# Editing a minibinder against an acyl carrier protein

The binder covers a mostly helical surface of an acyl carrier protein from Actinomycetes, where hydrophobic side chains lie among serines and acidic residues.

Target sequence: MDTSQEAIARWCQEYVAELLEVPASSLGLDTDFDKLGIDSALAVSLLMEVEERYDVDLSPETLFENPNLNAVAAYLHEQLRQRVAP

Starting binder, 81 residues: MKLSPRERAEALARFKREIEELRAAIEAKKAAGEPEKIIRQLQRLLRYFQRYYRIALRTGDDDSLVFALDLLVDVVKEARQ

Backbone model:
Amino acid sequence: MDTSQEAIARWCQEYVAELLEVPASSLGLDTDFDKLGIDSALAVSLLMEVEERYDVDLSPETLFENPNLNAVAAYLHEQLRQRVAP
Amino acid sequence: MKLSPRERAEALARFKREIEELRAAIEAKKAAGEPEKIIRQLQRLLRYFQRYYRIALRTGDDDSLVFALDLLVDVVKEARQ
Repeated sequence: MDTSQEAIARWCQEYVAELLEVPASSLGLDTDFDKLGIDSALAVSLLMEVEERYDVDLSPETLFENPNLNAVAAYLHEQLRQRVAP
Repeated sequence: MKLSPRERAEALARFKREIEELRAAIEAKKAAGEPEKIIRQLQRLLRYFQRYYRIALRTGDDDSLVFALDLLVDVVKEARQ
């Protein structure tokens, strides 16, 4: 599993694009979620999917503190980097 | 931020009521024949907030409670549209 920030951001982008039924390339990675048309249900769904895919625990605050795809990806990349398996 | 004991009790009571509103909204959508994919997604959200409610009862993290309640209120409104 590629856990670079870029790979994480792309995966999240594709997930959201599928649910919004838009091309993934139309979703700016630095555009705030509310301007992308991501409602609260979709934002929580993204959080749950990221938790499951990357086996991490994320608080509800994560969405407020990291309000775009790149921010979520950067946060997640740092969390995964810190847990590098010996 | 810190909630008074009364404010925290009120937030938790509101959270529980909103969980029941989400459950009712799911049942209404099932009765209306909404797609199973939509129903399953809402049921996942319901279980997420039910789990978080139990965590909030156990911990004292008022900021997370307020954020989660705000999200839940929005999700309920969206589910009722």

Binder helix 2 lies against target A41, V44, S45, M48 and E49 and reaches target P60. Helix 3 stretches from target P60, E61 and F64 to target D39, S40 and A41. All structures and changes in binding here are predicted, not measured. Each trial edits the best design so far, called the incumbent, and is compared with it.

## Q41S

Is the target predicted to be bound less tightly after Q41S? No, about equally tightly, so the starting design remains the incumbent.

Binder Q41, on helix 2, hydrogen-bonds to target S45, while the shorter serine finds no lasting contact. Elsewhere, a close approach of like charges, binder D61 and target E61, disappears. The hydrogen bond may contribute little, or the two changes may offset each other.

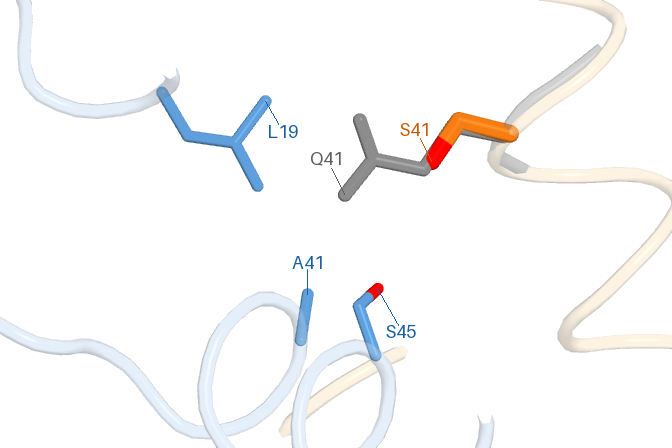
Q41S near target L19, A41 and S45, with the old side chain gray, the new one orange and target residues blue. Here and below, any dashes link polar atoms that lie close in one sampled model; the discussion ignores those that don't recur across predictions.

## E78M

Would E78M be expected to raise or lower binding relative to the incumbent? Lower it, most likely, and the edit is dropped.

Binder E78, on helix 3, rests against target D39 and S40 and hydrogen-bonds to the backbone of target S40 and A41. Methionine removes a negative charge beside target D39 but cannot replace those bonds, which probably matter more. The variant has no reliable pose, so this is an inference from the old contacts.

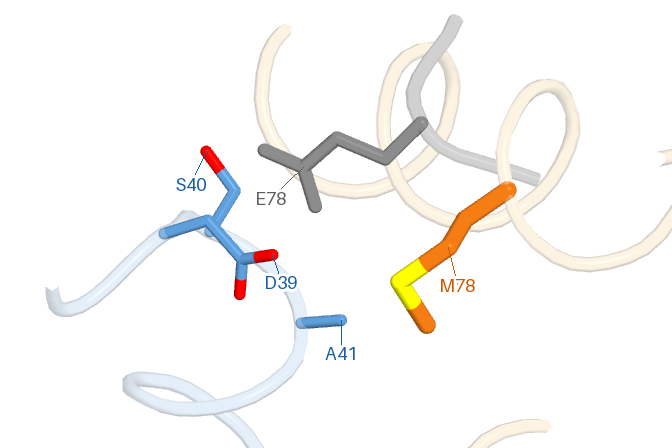
E78M beside target D39, S40 and A41.

## F67A/E78Q

Is F67A/E78Q modelled as a tighter or a looser binder? Neither; its predicted affinity roughly matches the incumbent's, and the pair is not kept.

On helix 3, binder F67 lies against target E61 and F64. Alanine keeps those neighbors and adds target P60. Binder Q78 still touches target D39 but loses its hold on target S40 and A41. This trial alone cannot distinguish two harmless edits from two that cancel.

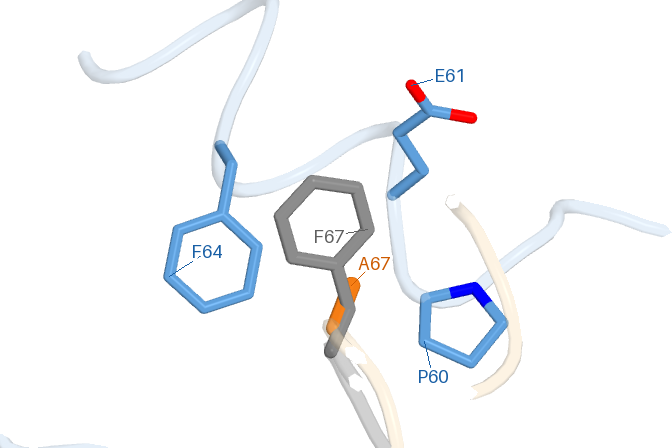
F67A with target P60, E61 and F64.

## L71Q

Up, down or flat: where does predicted binding go after L71Q? Down, so leucine stays.

Binder L71, in the middle of helix 3, nestles against target V44 and F64. Glutamine's placement is uncertain, but burying a polar amide between these hydrophobic side chains would probably cost it favorable interactions with water.

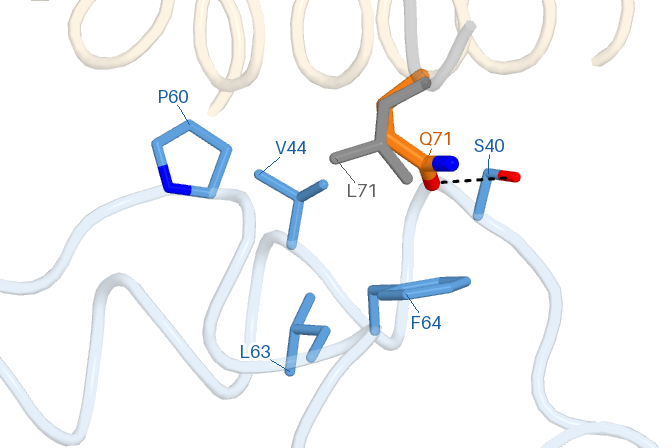
L71Q among target S40, V44, P60, L63 and F64.

## E78Y

Would E78Y be worth keeping for binding? No, predicted binding declines sharply.

The variant cannot be positioned with confidence. A bulky aromatic ring is presumably a poor substitute for the carboxylate of binder E78, which accepts hydrogen bonds from the backbone where target S40 and A41 begin a helix.

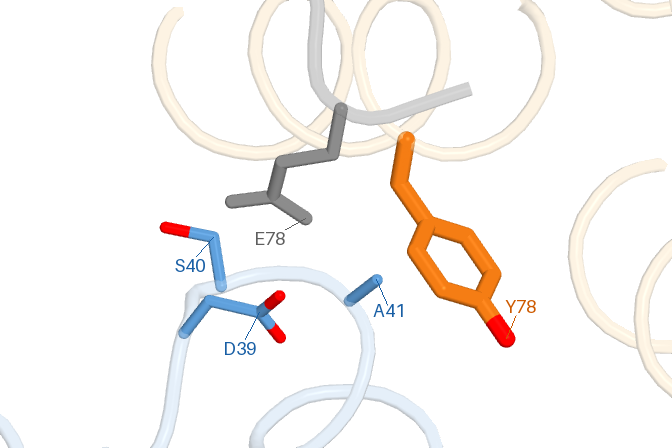
E78Y beside target D39, S40 and A41.

## E78D

Is E78D a gain, a loss or neutral for binding? A predicted loss, and the incumbent stands.

Aspartate keeps the charge of binder E78 but is one carbon shorter. Its contacts are unresolved, though it may fall short of the backbone of target S40 and A41 while still being repelled by target D39. Charge alone appears insufficient.

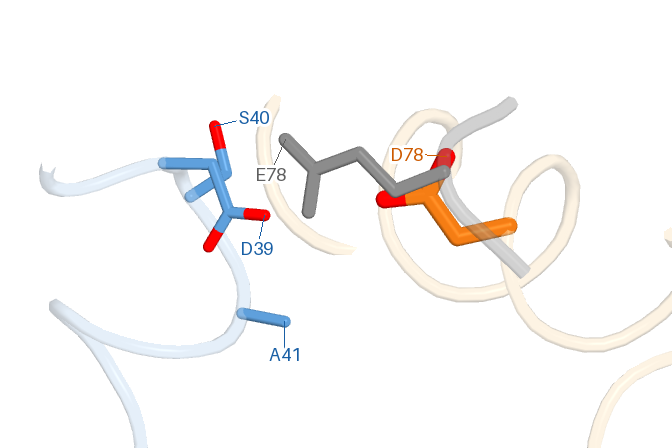
E78D beside target D39, S40 and A41.

## F49L

Should we expect the target to be held less tightly after F49L? Yes, the prediction is for looser binding, so phenylalanine stays.

Binder F49, on helix 2, only grazes target V44, and the variant gives no dependable pose, so the contacts do not explain the loss. The ring might help support the binder's own helices.

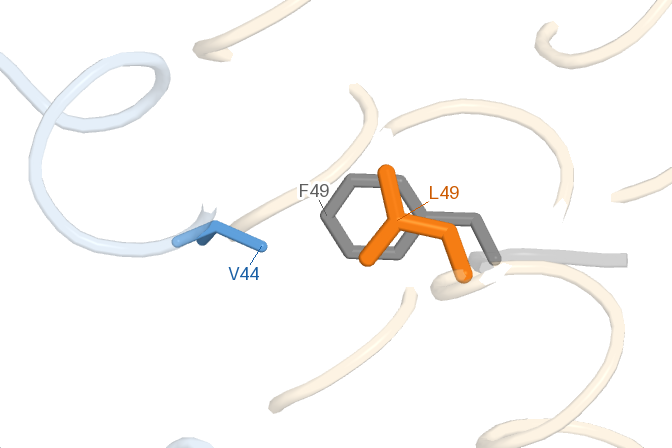
F49L near target V44.

## Y48W/E78K

Is Y48W/E78K likely to raise or lower binding? Lower it, according to the prediction, and neither edit is kept.

Binder Y48, on helix 2, covers target V44 and M48, and tryptophan would need more room there. Lysine at binder position 78 could attract target D39 but cannot accept the backbone hydrogen bonds. With no trustworthy structure and two edits together, the loss cannot be apportioned.

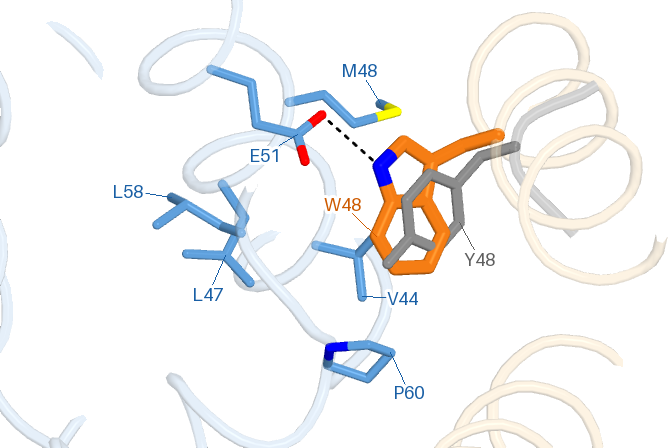
Y48W with target V44, L47, M48, E51, L58 and P60.

## Q41I/F67H

Does Q41I/F67H make a tighter or a looser binder? Neither; computed affinity is about level, and the incumbent remains.

Isoleucine at binder position 41 gives up the hydrogen bond to target S45 and settles on no other partner. Binder H67 touches target E61 and F64, just as phenylalanine does. Together with Q41S, this suggests that the bond to target S45 is dispensable.

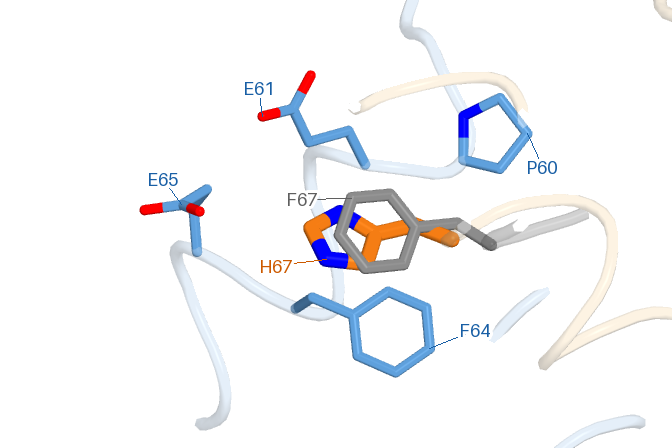
F67H with target P60, E61, F64 and E65.

## Y48L/E78A

Does computed binding move up, down or stay flat after Y48L/E78A? Down, by a large margin, and both edits are discarded.

Leucine offers target V44 and M48 less surface than binder Y48 does, and alanine removes the group through which binder E78 bonds to the target backbone. Either could hurt, although the new contacts are uncertain and neither edit is tested alone.

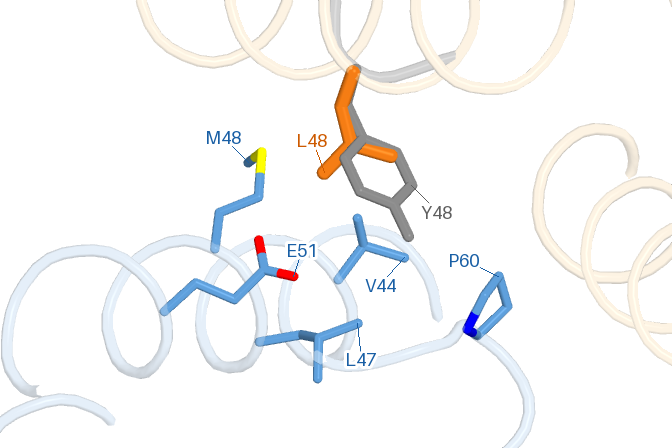
Y48L, with the variant laid onto the earlier design's pose, near target V44, L47, M48, E51 and P60.

## F67W/E78W

Does F67W/E78W earn a place in the design? No, predicted binding falls steeply.

Helix 3 now carries large rings where binder F67 meets target E61 and F64 and where binder E78 meets target D39, S40 and A41 in the incumbent. Crowding and lost hydrogen bonds are both plausible causes, but no convincing pose emerges to help separate them.

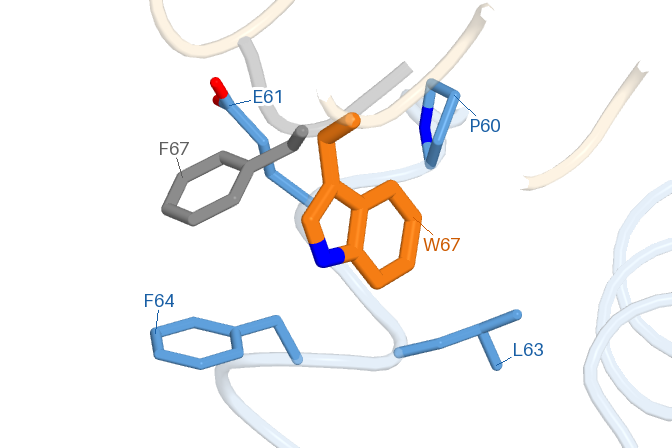
F67W with target P60, E61, L63 and F64.

## F67A

Does F67A alone count as a gain, a loss or neutral? A large predicted gain, and this variant becomes the incumbent.

Binder A67 retains the contacts with target E61 and F64 and adds target P60. A smaller residue reaching a new neighbor suggests that the ring was keeping helix 3 from seating closely. Because F67A/E78Q only matches the starting design, E78Q appears to cancel this benefit, a reminder that a neutral pair can hide opposing effects.

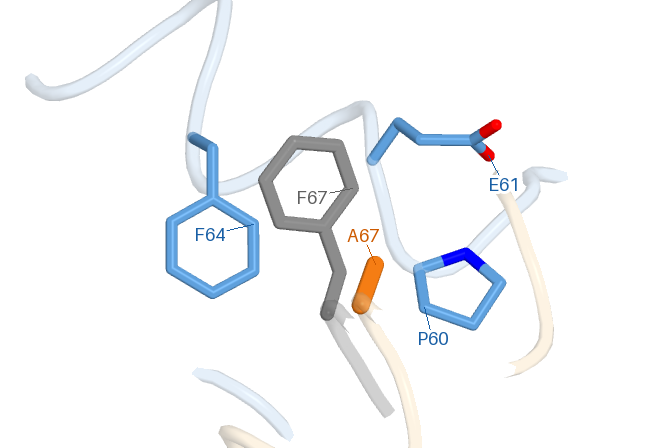
F67A with target P60, E61 and F64.

## D70I

Will the target be bound less tightly after D70I? No, it is predicted to be bound more tightly, and D70I joins F67A in the incumbent.

Binder D70, on helix 3, hardly reaches target F64, whereas isoleucine packs against it. A hydrophobic side chain probably suits that ring better, and shedding a negative charge may also help against an acidic target.

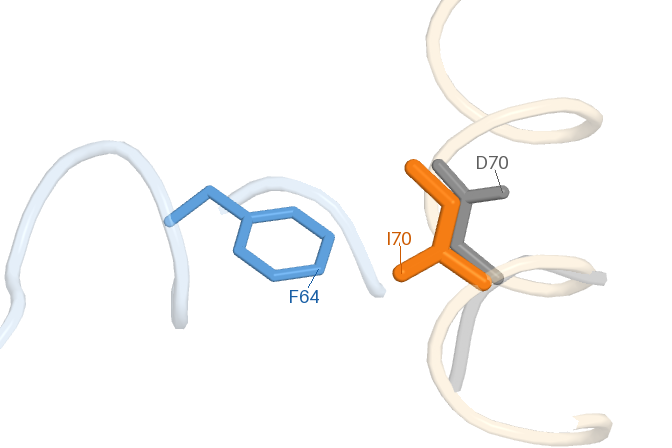
D70I beside target F64.

## D74K/V75H

Would D74K/V75H be expected to strengthen or weaken binding? Weaken it greatly, most likely, so the incumbent is unchanged.

On helix 3, binder D74 hydrogen-bonds to target S40, and binder V75 fits against target S40 and A41. The variant's arrangement is unclear. Reversing a charge and enlarging both side chains may disrupt this close fit, but neither edit can be singled out.

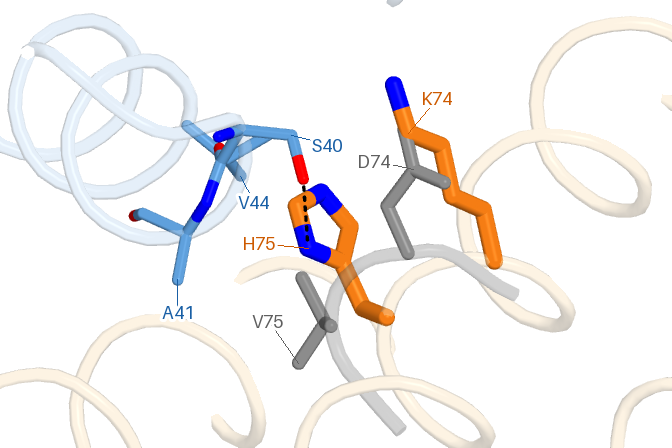
D74K/V75H near target S40, A41 and V44.

## D74V

Is the D74V variant a tighter or a looser binder than the incumbent? Far looser in the prediction, so aspartate stays.

Valine's side chain cannot reproduce the hydrogen bond from binder D74 to target S40. Without a settled pose, that loss is only the likely cause. Compare D70I: a similar swap fares differently when the target partner is a hydroxyl instead of an aromatic ring.

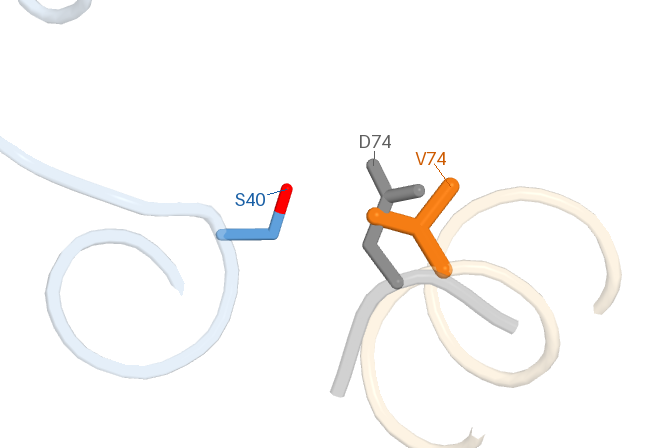
D74V beside target S40.

## L45Q

Up, down or flat: what is predicted for binding after L45Q? Far down, and the edit is set aside.

Binder L45, on helix 2, sits against target A41, V44 and M48. Glutamine keeps the target M48 contact and hydrogen-bonds to target S45 and the backbone of target A41, but leaves target V44. Elsewhere, binder Y48 gains a bond to the backbone of target L58 and touches target P60, binder R51 forms a salt bridge with target D57, and binder V75 loses target A41. The added polar contacts apparently fail to repay the lost hydrophobic packing.

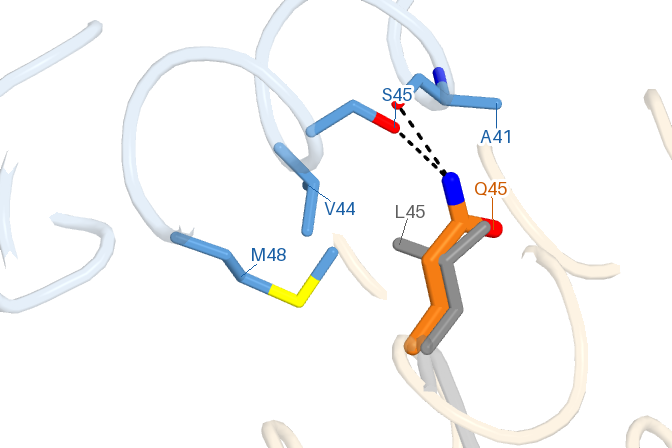
L45Q among target A41, V44, S45 and M48.

## Q41F/Y52R

Would Q41F/Y52R be worth adopting? Yes, predicted binding improves, and both edits enter the incumbent.

Binder F41 trades the hydrogen bond to target S45 for packing against target A41 and S45. Further along helix 2, binder R52 keeps tyrosine's contact with target P60 but loses the incumbent's bond to the backbone of target L58. Binder L45 also loses contact with target M48. The new ring may bury more surface, and arginine may suit the acidic surroundings, though it shows no salt bridge. Neither edit is isolated, so the credit belongs to the pair.

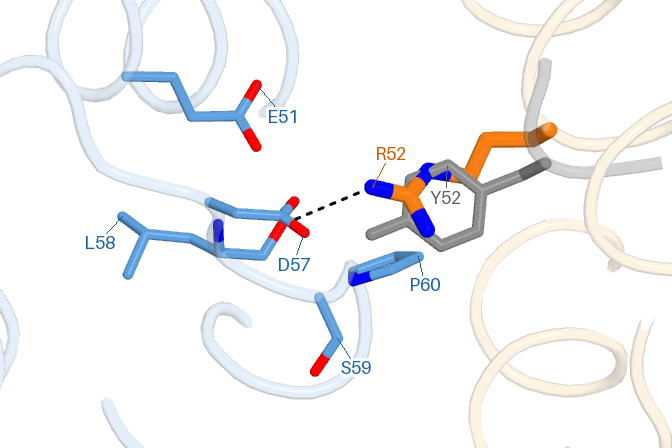
Y52R near target E51, D57, L58, S59 and P60.

## Q41F/Y52R/F67A/D70I together

The best design of the series carries these four edits. It is predicted to bind far better than the starting design, and its interface is modelled with confidence.

Final sequence: MKLSPRERAEALARFKREIEELRAAIEAKKAAGEPEKIIRFLQRLLRYFQRRYRIALRTGDDDSLVAALILLVDVVKEARQ

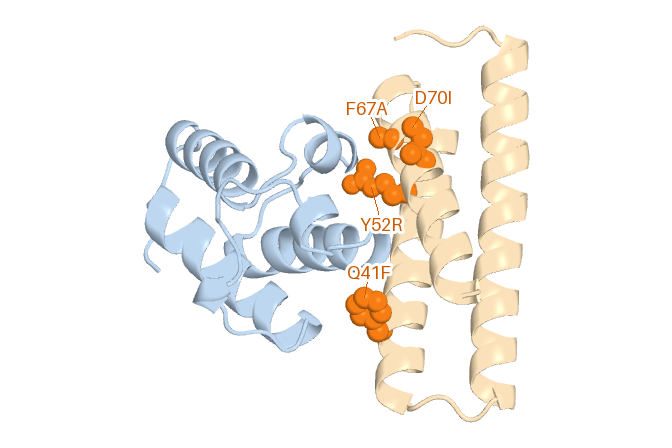
The whole final complex, with the target pale blue, the binder pale orange and the side chains that differ from the start as orange spheres.

## What this target wants from a binder

The predictions favor a hydrophobic center, with binder L45, Y48, F49 and L71 gathered around target V44. Near target P60 and F64, they favor a small alanine at binder position 67 and a hydrophobic isoleucine at 70. On helix 2, aromatic F41 and positively charged R52 are favored as a pair.

Around target S40, the preference turns polar: binder D74 bonds to the serine, and binder E78 reaches the backbone at the start of the target helix, despite the nearby target D39.

The predictions argue against glutamine at binder positions 45 and 71, leucine at 49 and a bulky ring at 67. They also favor leaving binder D74 and E78 in place, since even aspartate or glutamine at 78 appears to cost predicted binding.